Mutations in a minibinder against D,D-heptose 1,7-bisphosphate phosphatase

The target is D,D-heptose 1,7-bisphosphate phosphatase from Bacteroidota.

Target sequence: MDFEIPKIDTSWTLFLDRDGVINKKLKNKYIKNIDEFEFLPNALEAIRLLSSCFHKIFIVTNQQGISKLLMTEDDLYKVHQHLLKEVKNFGGRIDAIYHAPELADENSIMRKPNIGMALKAKEEFPSIDFKKSIMIGDSISDMKFAKNLNMFGIFIGQSEKYFCIDSLMNLTKIL

Starting binder: DAARRARIRELERQIAALKRERRAYIEATYPGPGGPPFDPNRPDPVPKELARQRRALEQQLLALLLQQ

In silico complex, binder last:
Amino acid sequence: MDFEIPKIDTSWTLFLDRDGVINKKLKNKYIKNIDEFEFLPNALEAIRLLSSCFHKIFIVTNQQGISKLLMTEDDLYKVHQHLLKEVKNFGGRIDAIYHAPELADENSIMRKPNIGMALKAKEEFPSIDFKKSIMIGDSISDMKFAKNLNMFGIFIGQSEKYFCIDSLMNLTKIL
Amino acid sequence: DAARRARIRELERQIAALKRERRAYIEATYPGPGGPPFDPNRPDPVPKELARQRRALEQQLLALLLQQ
């Protein structure tokens, strides 16, 4: 397979997973409040730099902790308001955050790898062209999400199947 | 396009109502923090019709969203 990162311009859209891309994952737990939310090293600076490269930047995140009754929609809202505030204070931009609260076994159209969150983003932001979009995530469901929409998928981690980077900051170095 | 957007919003409202109804069944069985944890070995307290209705509405929503 030929791993060529597309040549982008400022009309392109960036889609980001949240956990493991922007913030540290909790082992076997869901992030339920601001105290449990910790940005990964350089994530804020990376978002700042990427904000000048892309027309729109979105977060698309599966959050089944809500349907498991481990947290509420309001809990998640507060975490995301904190995330948005810190991104803005650091000079970056996130244009919208979409989440899927459904359990994995419900197979909701909203939960990645299904494409509902991206389709809602396009409904709200009609200029989105998925073929001129990058999806970054640390799971196979993120890569399948990208494939289902003809986005360019970038895997955070190591894989023989996908184009890989070690961190969001590394994307800024190869654009 | 106004009619399409209005239908999308109506479907989203209907799906949200079904999610609230589902949550009510779950909360009646698992009353929240400090109560018993979710147990997959217990009978599903949510009527099968509710899941079927949600899936049907989601397919209609998907079809409308794909029209853009």

All structures and binding outcomes here are computational predictions, and none has been measured.

Trial 1 pairs the binder mutations Arg22Glu and Glu58Arg. Arg22, in the first helix, forms a salt bridge with target Glu106. Glu58, in the second, lies near target Glu102 and both packs against and hydrogen-bonds to target Ser108 and Ile109. The pair is predicted to be strongly deleterious, and the variant cannot be placed reliably. Glu22 might repel its former partner, but the two charge reversals cannot be judged separately. The starting design remains the current lead.

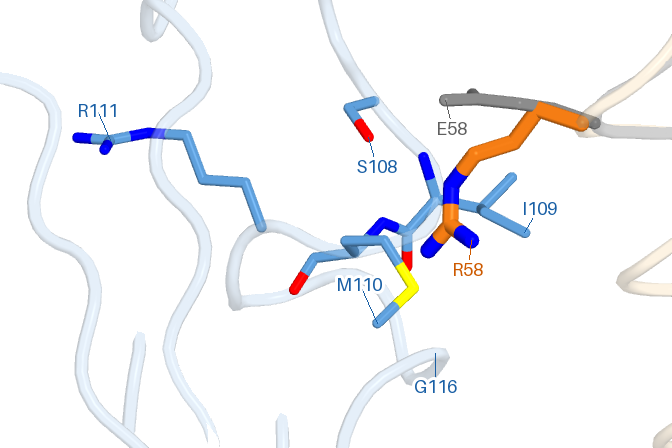
Glu58Arg, overlaid on the earlier pose near target Ser108, Ile109 and Met110, with the old side chain gray, the new one orange and target residues blue. Only one of the repeated predictions is pictured each time, with dashes for its possible hydrogen bonds; a bond that most other predictions lack is treated as absent in the text.

Trial 2 makes Leu61Gln in the second helix, where leucine rests against target Ile109. The modelled interface deteriorates, leaving the pose uncertain. A polar amide is probably a poor partner for isoleucine's hydrocarbon side chain. Leu61 stays.

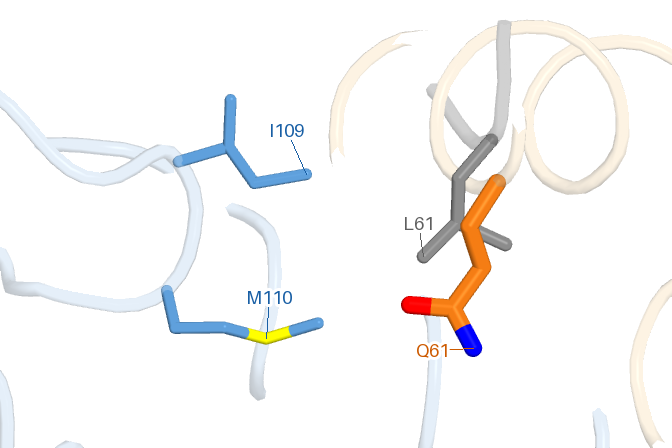
Leu61Gln beside target Ile109 and Met110.

Trial 3, Arg5Ile, replaces a first-helix arginine that is salt-bridged to target Glu123. The variant underperforms in silico and is dropped. It has no dependable pose, but a plausible cause is that isoleucine offers the carboxylate neither a charge nor a hydrogen bond.

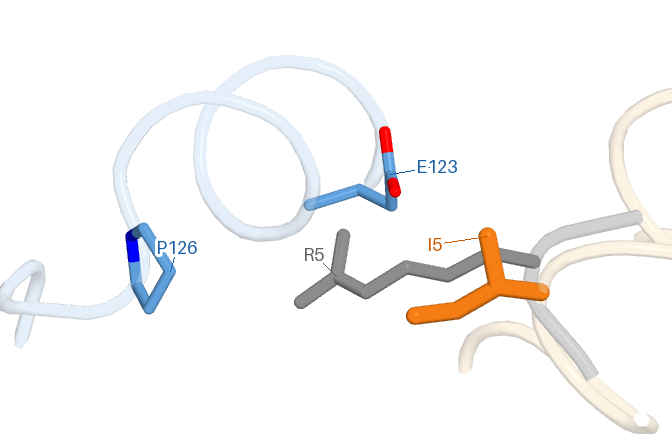
Arg5Ile beside target Glu123 and Pro126.

Trial 4 tests Arg54Met in the second helix, where arginine only grazes target Glu106 and Ser108. The mutation is predicted to weaken binding, and no convincing pose emerges. Such light contact explains little, though a positive charge may help near this acidic patch. Arg54 is retained.

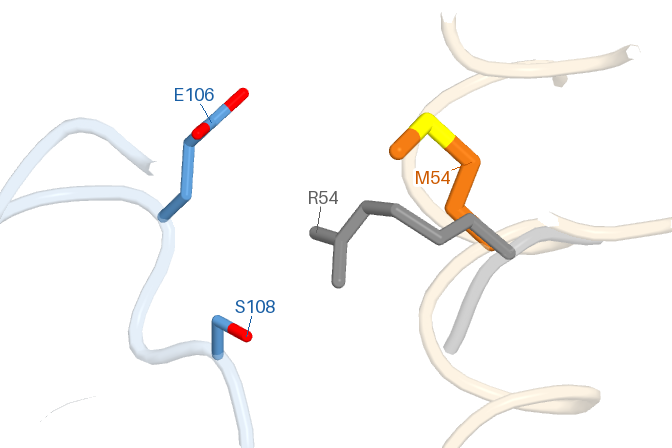
Arg54Met beside target Glu106 and Ser108.

Trial 5 changes the binder's C-terminal residue with Gln68Phe. Glutamine hydrogen-bonds to the backbone of target Leu119 and leans on target Lys122. The modelled interface improves greatly. Phenylalanine lies against target Glu123, while binder Arg4 gives up its salt bridge to that residue. Covering the glutamate's nonpolar stem with a ring may be worth more than these exposed polar contacts. This variant becomes the current lead.

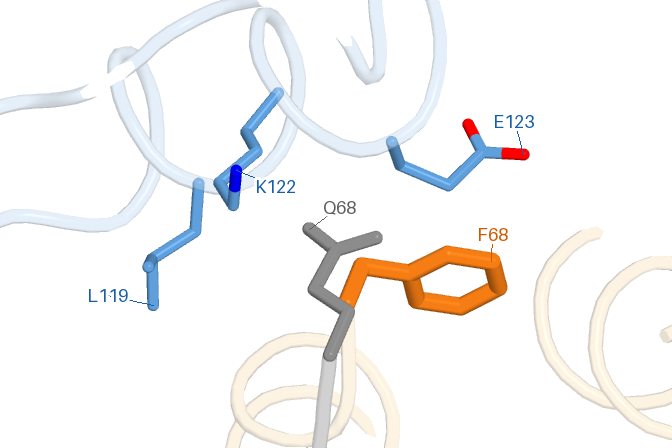
Gln68Phe with target Leu119, Lys122 and Glu123.

Trial 6 is Leu65Ala, at a second-helix position that packs against target Leu119 and Glu123. The result is far inferior by the score, with no trustworthy pose. A methyl group likely cannot reach the surface that leucine covers, and the mutation is discarded.

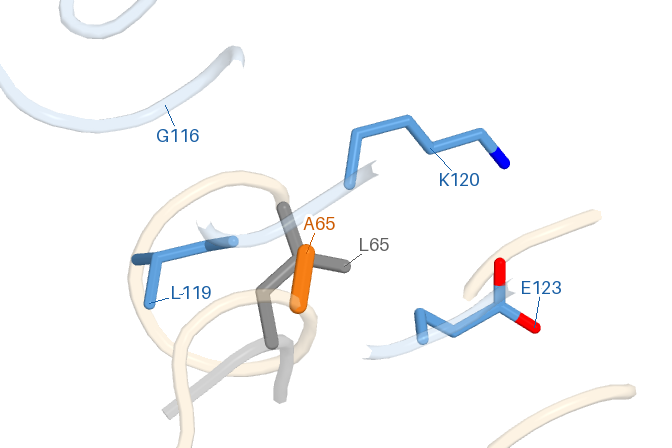
Leu65Ala, overlaid on the earlier pose near target Gly116, Leu119, Lys120 and Glu123.

Trial 7 introduces Arg23Pro into the first helix, where arginine lies against target Leu69. It is predicted to be deleterious. Proline hardly reaches Leu69, and binder Phe38 loses its contact with target Lys68. Besides being short, proline lacks a backbone amide hydrogen and may distort the helix. Arg23 stays.

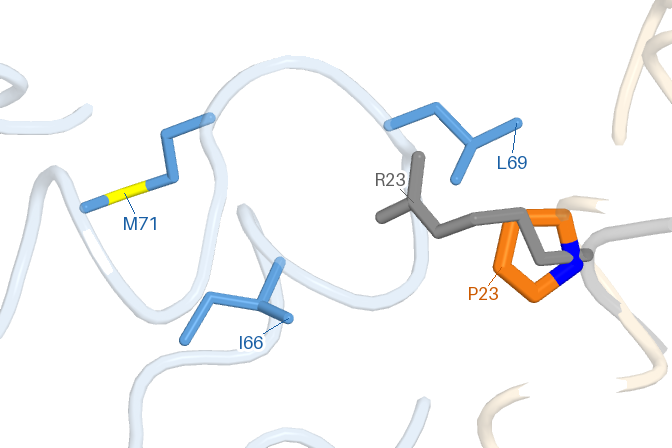
Arg23Pro with target Ile66, Leu69 and Met71.

Trial 8 makes Lys19Arg in the first helix. The lysine packs against target Glu102 and forms a salt bridge with it. This variant outperforms the current lead in silico and replaces it. Arginine preserves the bridge and now rests on target Pro101, suggesting that its broad, flat guanidinium group fits this loop better than lysine's small tip.

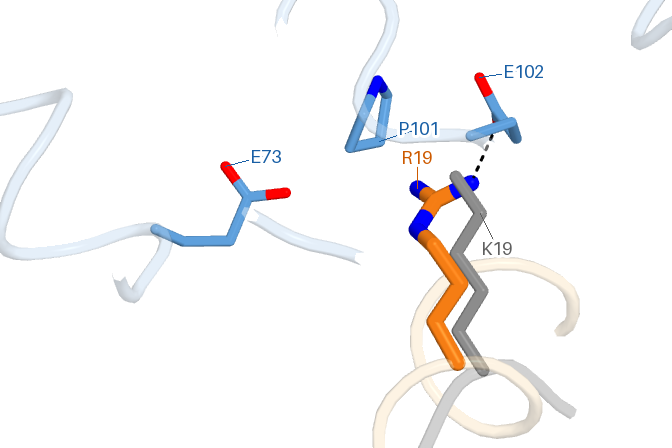
Lys19Arg with target Glu73, Pro101 and Glu102.

Trial 9 combines Leu62Val and Phe68Gln. Leu62, in the second helix, contacts target Ile109, and Phe68 covers target Glu123. Together they are predicted to weaken binding sharply. Valine still meets Ile109, but glutamine only brushes target Lys122 and Glu123. Binder Arg4 regains its bridge to Glu123, Arg5 loses its packing and backbone hydrogen bond there, and Leu61 leaves Ile109. Undoing trial 5 could explain much of the decline, so valine's share is unknown. Neither mutation is kept.

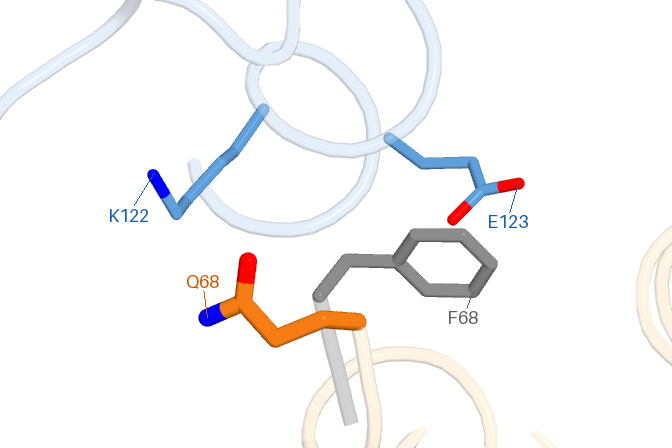
Phe68Gln with target Lys122 and Glu123.

Trial 10 applies Leu62Ala alone, again at the leucine that contacts target Ile109. The modelled interface deteriorates severely. Alanine still touches Ile109, yet binder Leu61 no longer does, and binder Glu58 stops packing against target Ser108. Leucine's bulk appears to keep this stretch of helix seated, and it is retained.

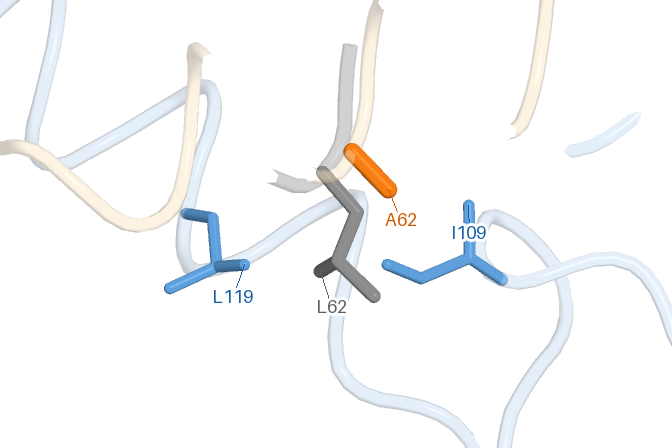
Leu62Ala with target Ile109 and Leu119.

Trial 11 makes Arg5Tyr and Glu27Lys, both in the first helix. In the current lead, Arg5 engages target Glu123 through packing, a salt bridge and a backbone hydrogen bond, while Glu27 skims target Leu69. The variant underperforms heavily in silico and is set aside. Tyrosine keeps only the packing, and Lys27 finds no lasting partner. Binder Ile8 also parts from Glu123, and binder Arg23 loses its hydrogen bonds to the backbone of target Ile66 and Met71. A need for arginine at position 5 would agree with trial 3, although Lys27 may contribute.

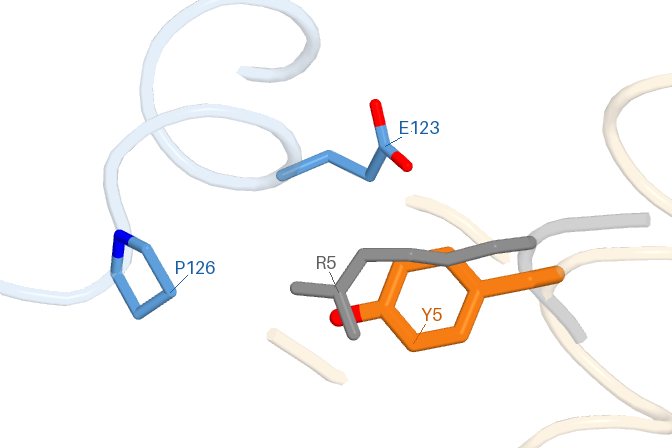
Arg5Tyr with target Glu123 and Pro126.

Trial 12 tests Leu65Val, at the leucine lying on target Leu119 and Glu123. The mutation is predicted to be highly deleterious, and the pose is unresolved. Valine is hydrophobic but, like alanine, probably too short, and its branching suits a helix less well. The current lead is unchanged.

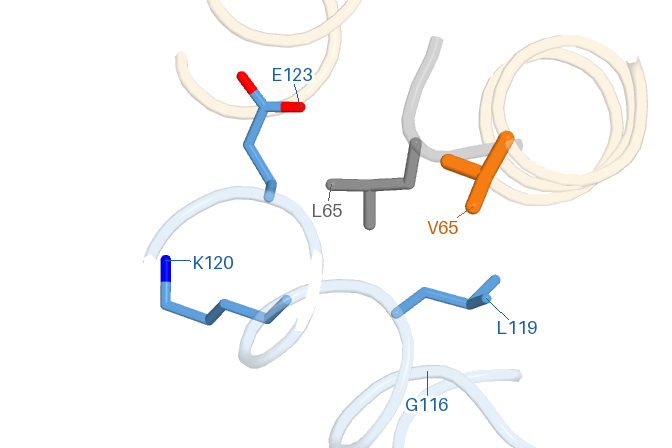
Leu65Val near target Gly116, Leu119, Lys120 and Glu123.

Trial 13 joins Arg9Asn with Arg19Lys. Arg9, in the first helix, forms a salt bridge with target Glu123 while sitting near the like-charged target Lys120. Arg19 contacts target Pro101 and Glu102. By the score the pair is much inferior, and it yields no reliable pose. Lys19 reverses the gain of trial 8, and short, neutral asparagine cannot make a salt bridge, so both may matter. The arginines stay.

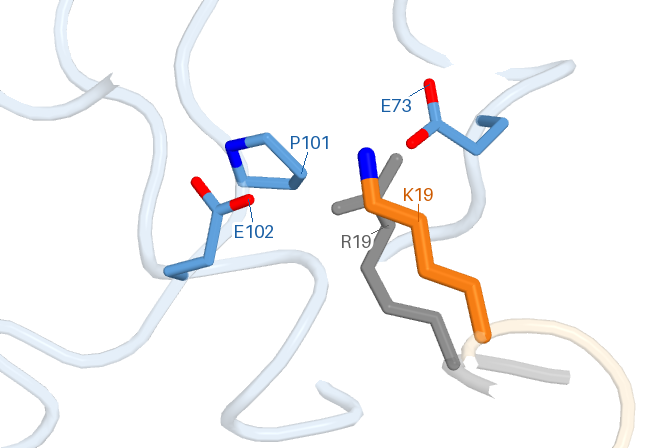
Arg19Lys near target Glu73, Pro101 and Glu102.

Trial 14 brings Pro47Ile and Leu65Trp into the second helix. Pro47 has no persistent contact with the target, whereas Leu65 touches target Leu119 and Glu123. The pair is predicted to strengthen binding and gives the new current lead. Ile47 also stays clear of the target, but tryptophan spreads across target Ile109, Met110, Gly116, Leu119, Lys120 and Glu123. Binder Pro40 gains contact with target Leu103, and binder Leu61 loses Ile109. The large indole filling the space beside the target helix is an appealing explanation, though an indirect effect of Ile47 cannot be excluded.

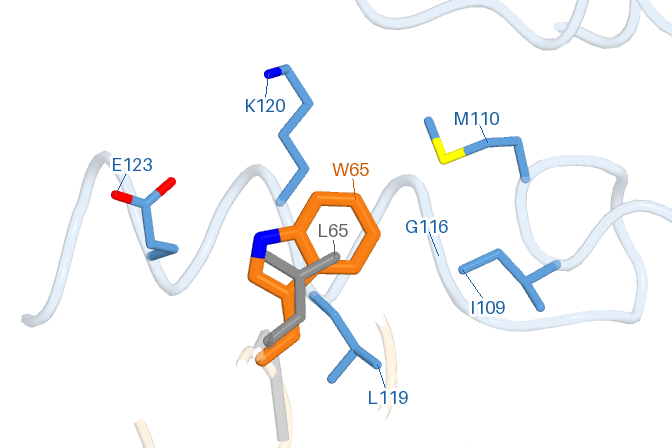
Leu65Trp among target Ile109, Met110, Gly116, Leu119, Lys120 and Glu123.

Trial 15, Trp65Tyr, exchanges the ring that spans the target from Ile109 and Met110 to Glu123. The change is predicted to be neutral. Tyrosine contacts only target Leu119, Lys120 and Glu123, which suggests that an aromatic ring on this helix is enough and tryptophan's wider reach is dispensable. The current lead keeps Trp65.

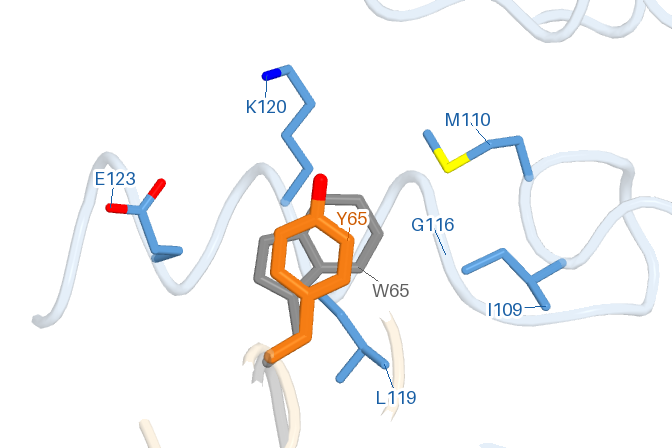
Trp65Tyr among target Ile109, Met110, Gly116, Leu119, Lys120 and Glu123.

Trial 16 makes Arg55Gln and Glu58Ala in the second helix. Arg55 has no stable target partner, while Glu58 packs against and hydrogen-bonds to target Ser108 and Ile109, close to target Glu102. The modelled interface is about as good as before. Gln55 remains out of contact, alanine retains only packing on Ile109, and binder Arg54 loses its packing and salt bridge with Glu102. Relief of the repulsion between the glutamates may offset these losses. Neither mutation is adopted.

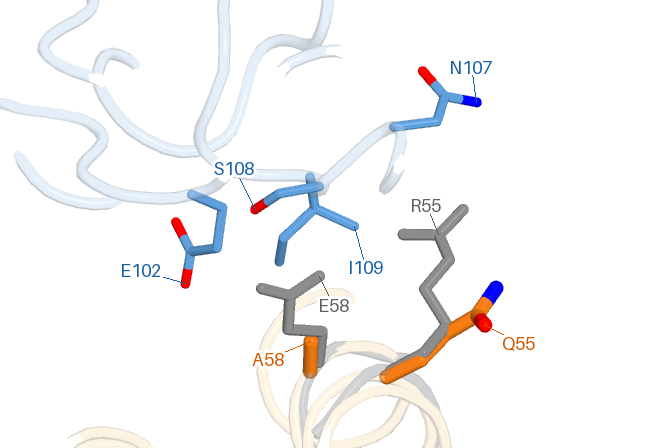
Glu58Ala and Arg55Gln with target Glu102, Asn107, Ser108 and Ile109.

The best design overall is that of trial 14, carrying Lys19Arg, Pro47Ile, Leu65Trp and Gln68Phe. It is far superior to the start by the score, and its interface is predicted with confidence.

Final binder: DAARRARIRELERQIAALRRERRAYIEATYPGPGGPPFDPNRPDPVIKELARQRRALEQQLLALWLQF

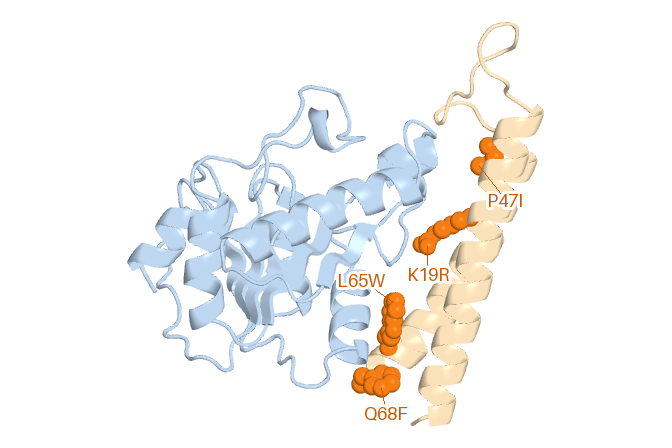
The whole final complex, with the target pale blue, the binder pale orange and side chains that differ from the start as orange spheres.

Against this target, the predictions favor bulky, largely nonpolar side chains at the binder's C-terminal end: leucine at 62 on target Ile109, tryptophan or tyrosine at 65 on target Leu119, Lys120 and Glu123, and phenylalanine at 68 on Glu123. Around them, the predictions favor arginine facing the target's glutamates, at binder position 5 and probably 9 for Glu123, at 19 for Glu102, and at 54 for Glu102 and Glu106. Binder Arg23 is worth keeping for its reach to target Leu69 and the nearby backbone, while positions 55 and 58 tolerate glutamine and alanine together. The changes to avoid, on these predictions, are small side chains at 62 or 65, glutamine at 61 or 68, proline at 23, loss of the charge at 5 or 54, and the combined charge reversal at 22 and 58.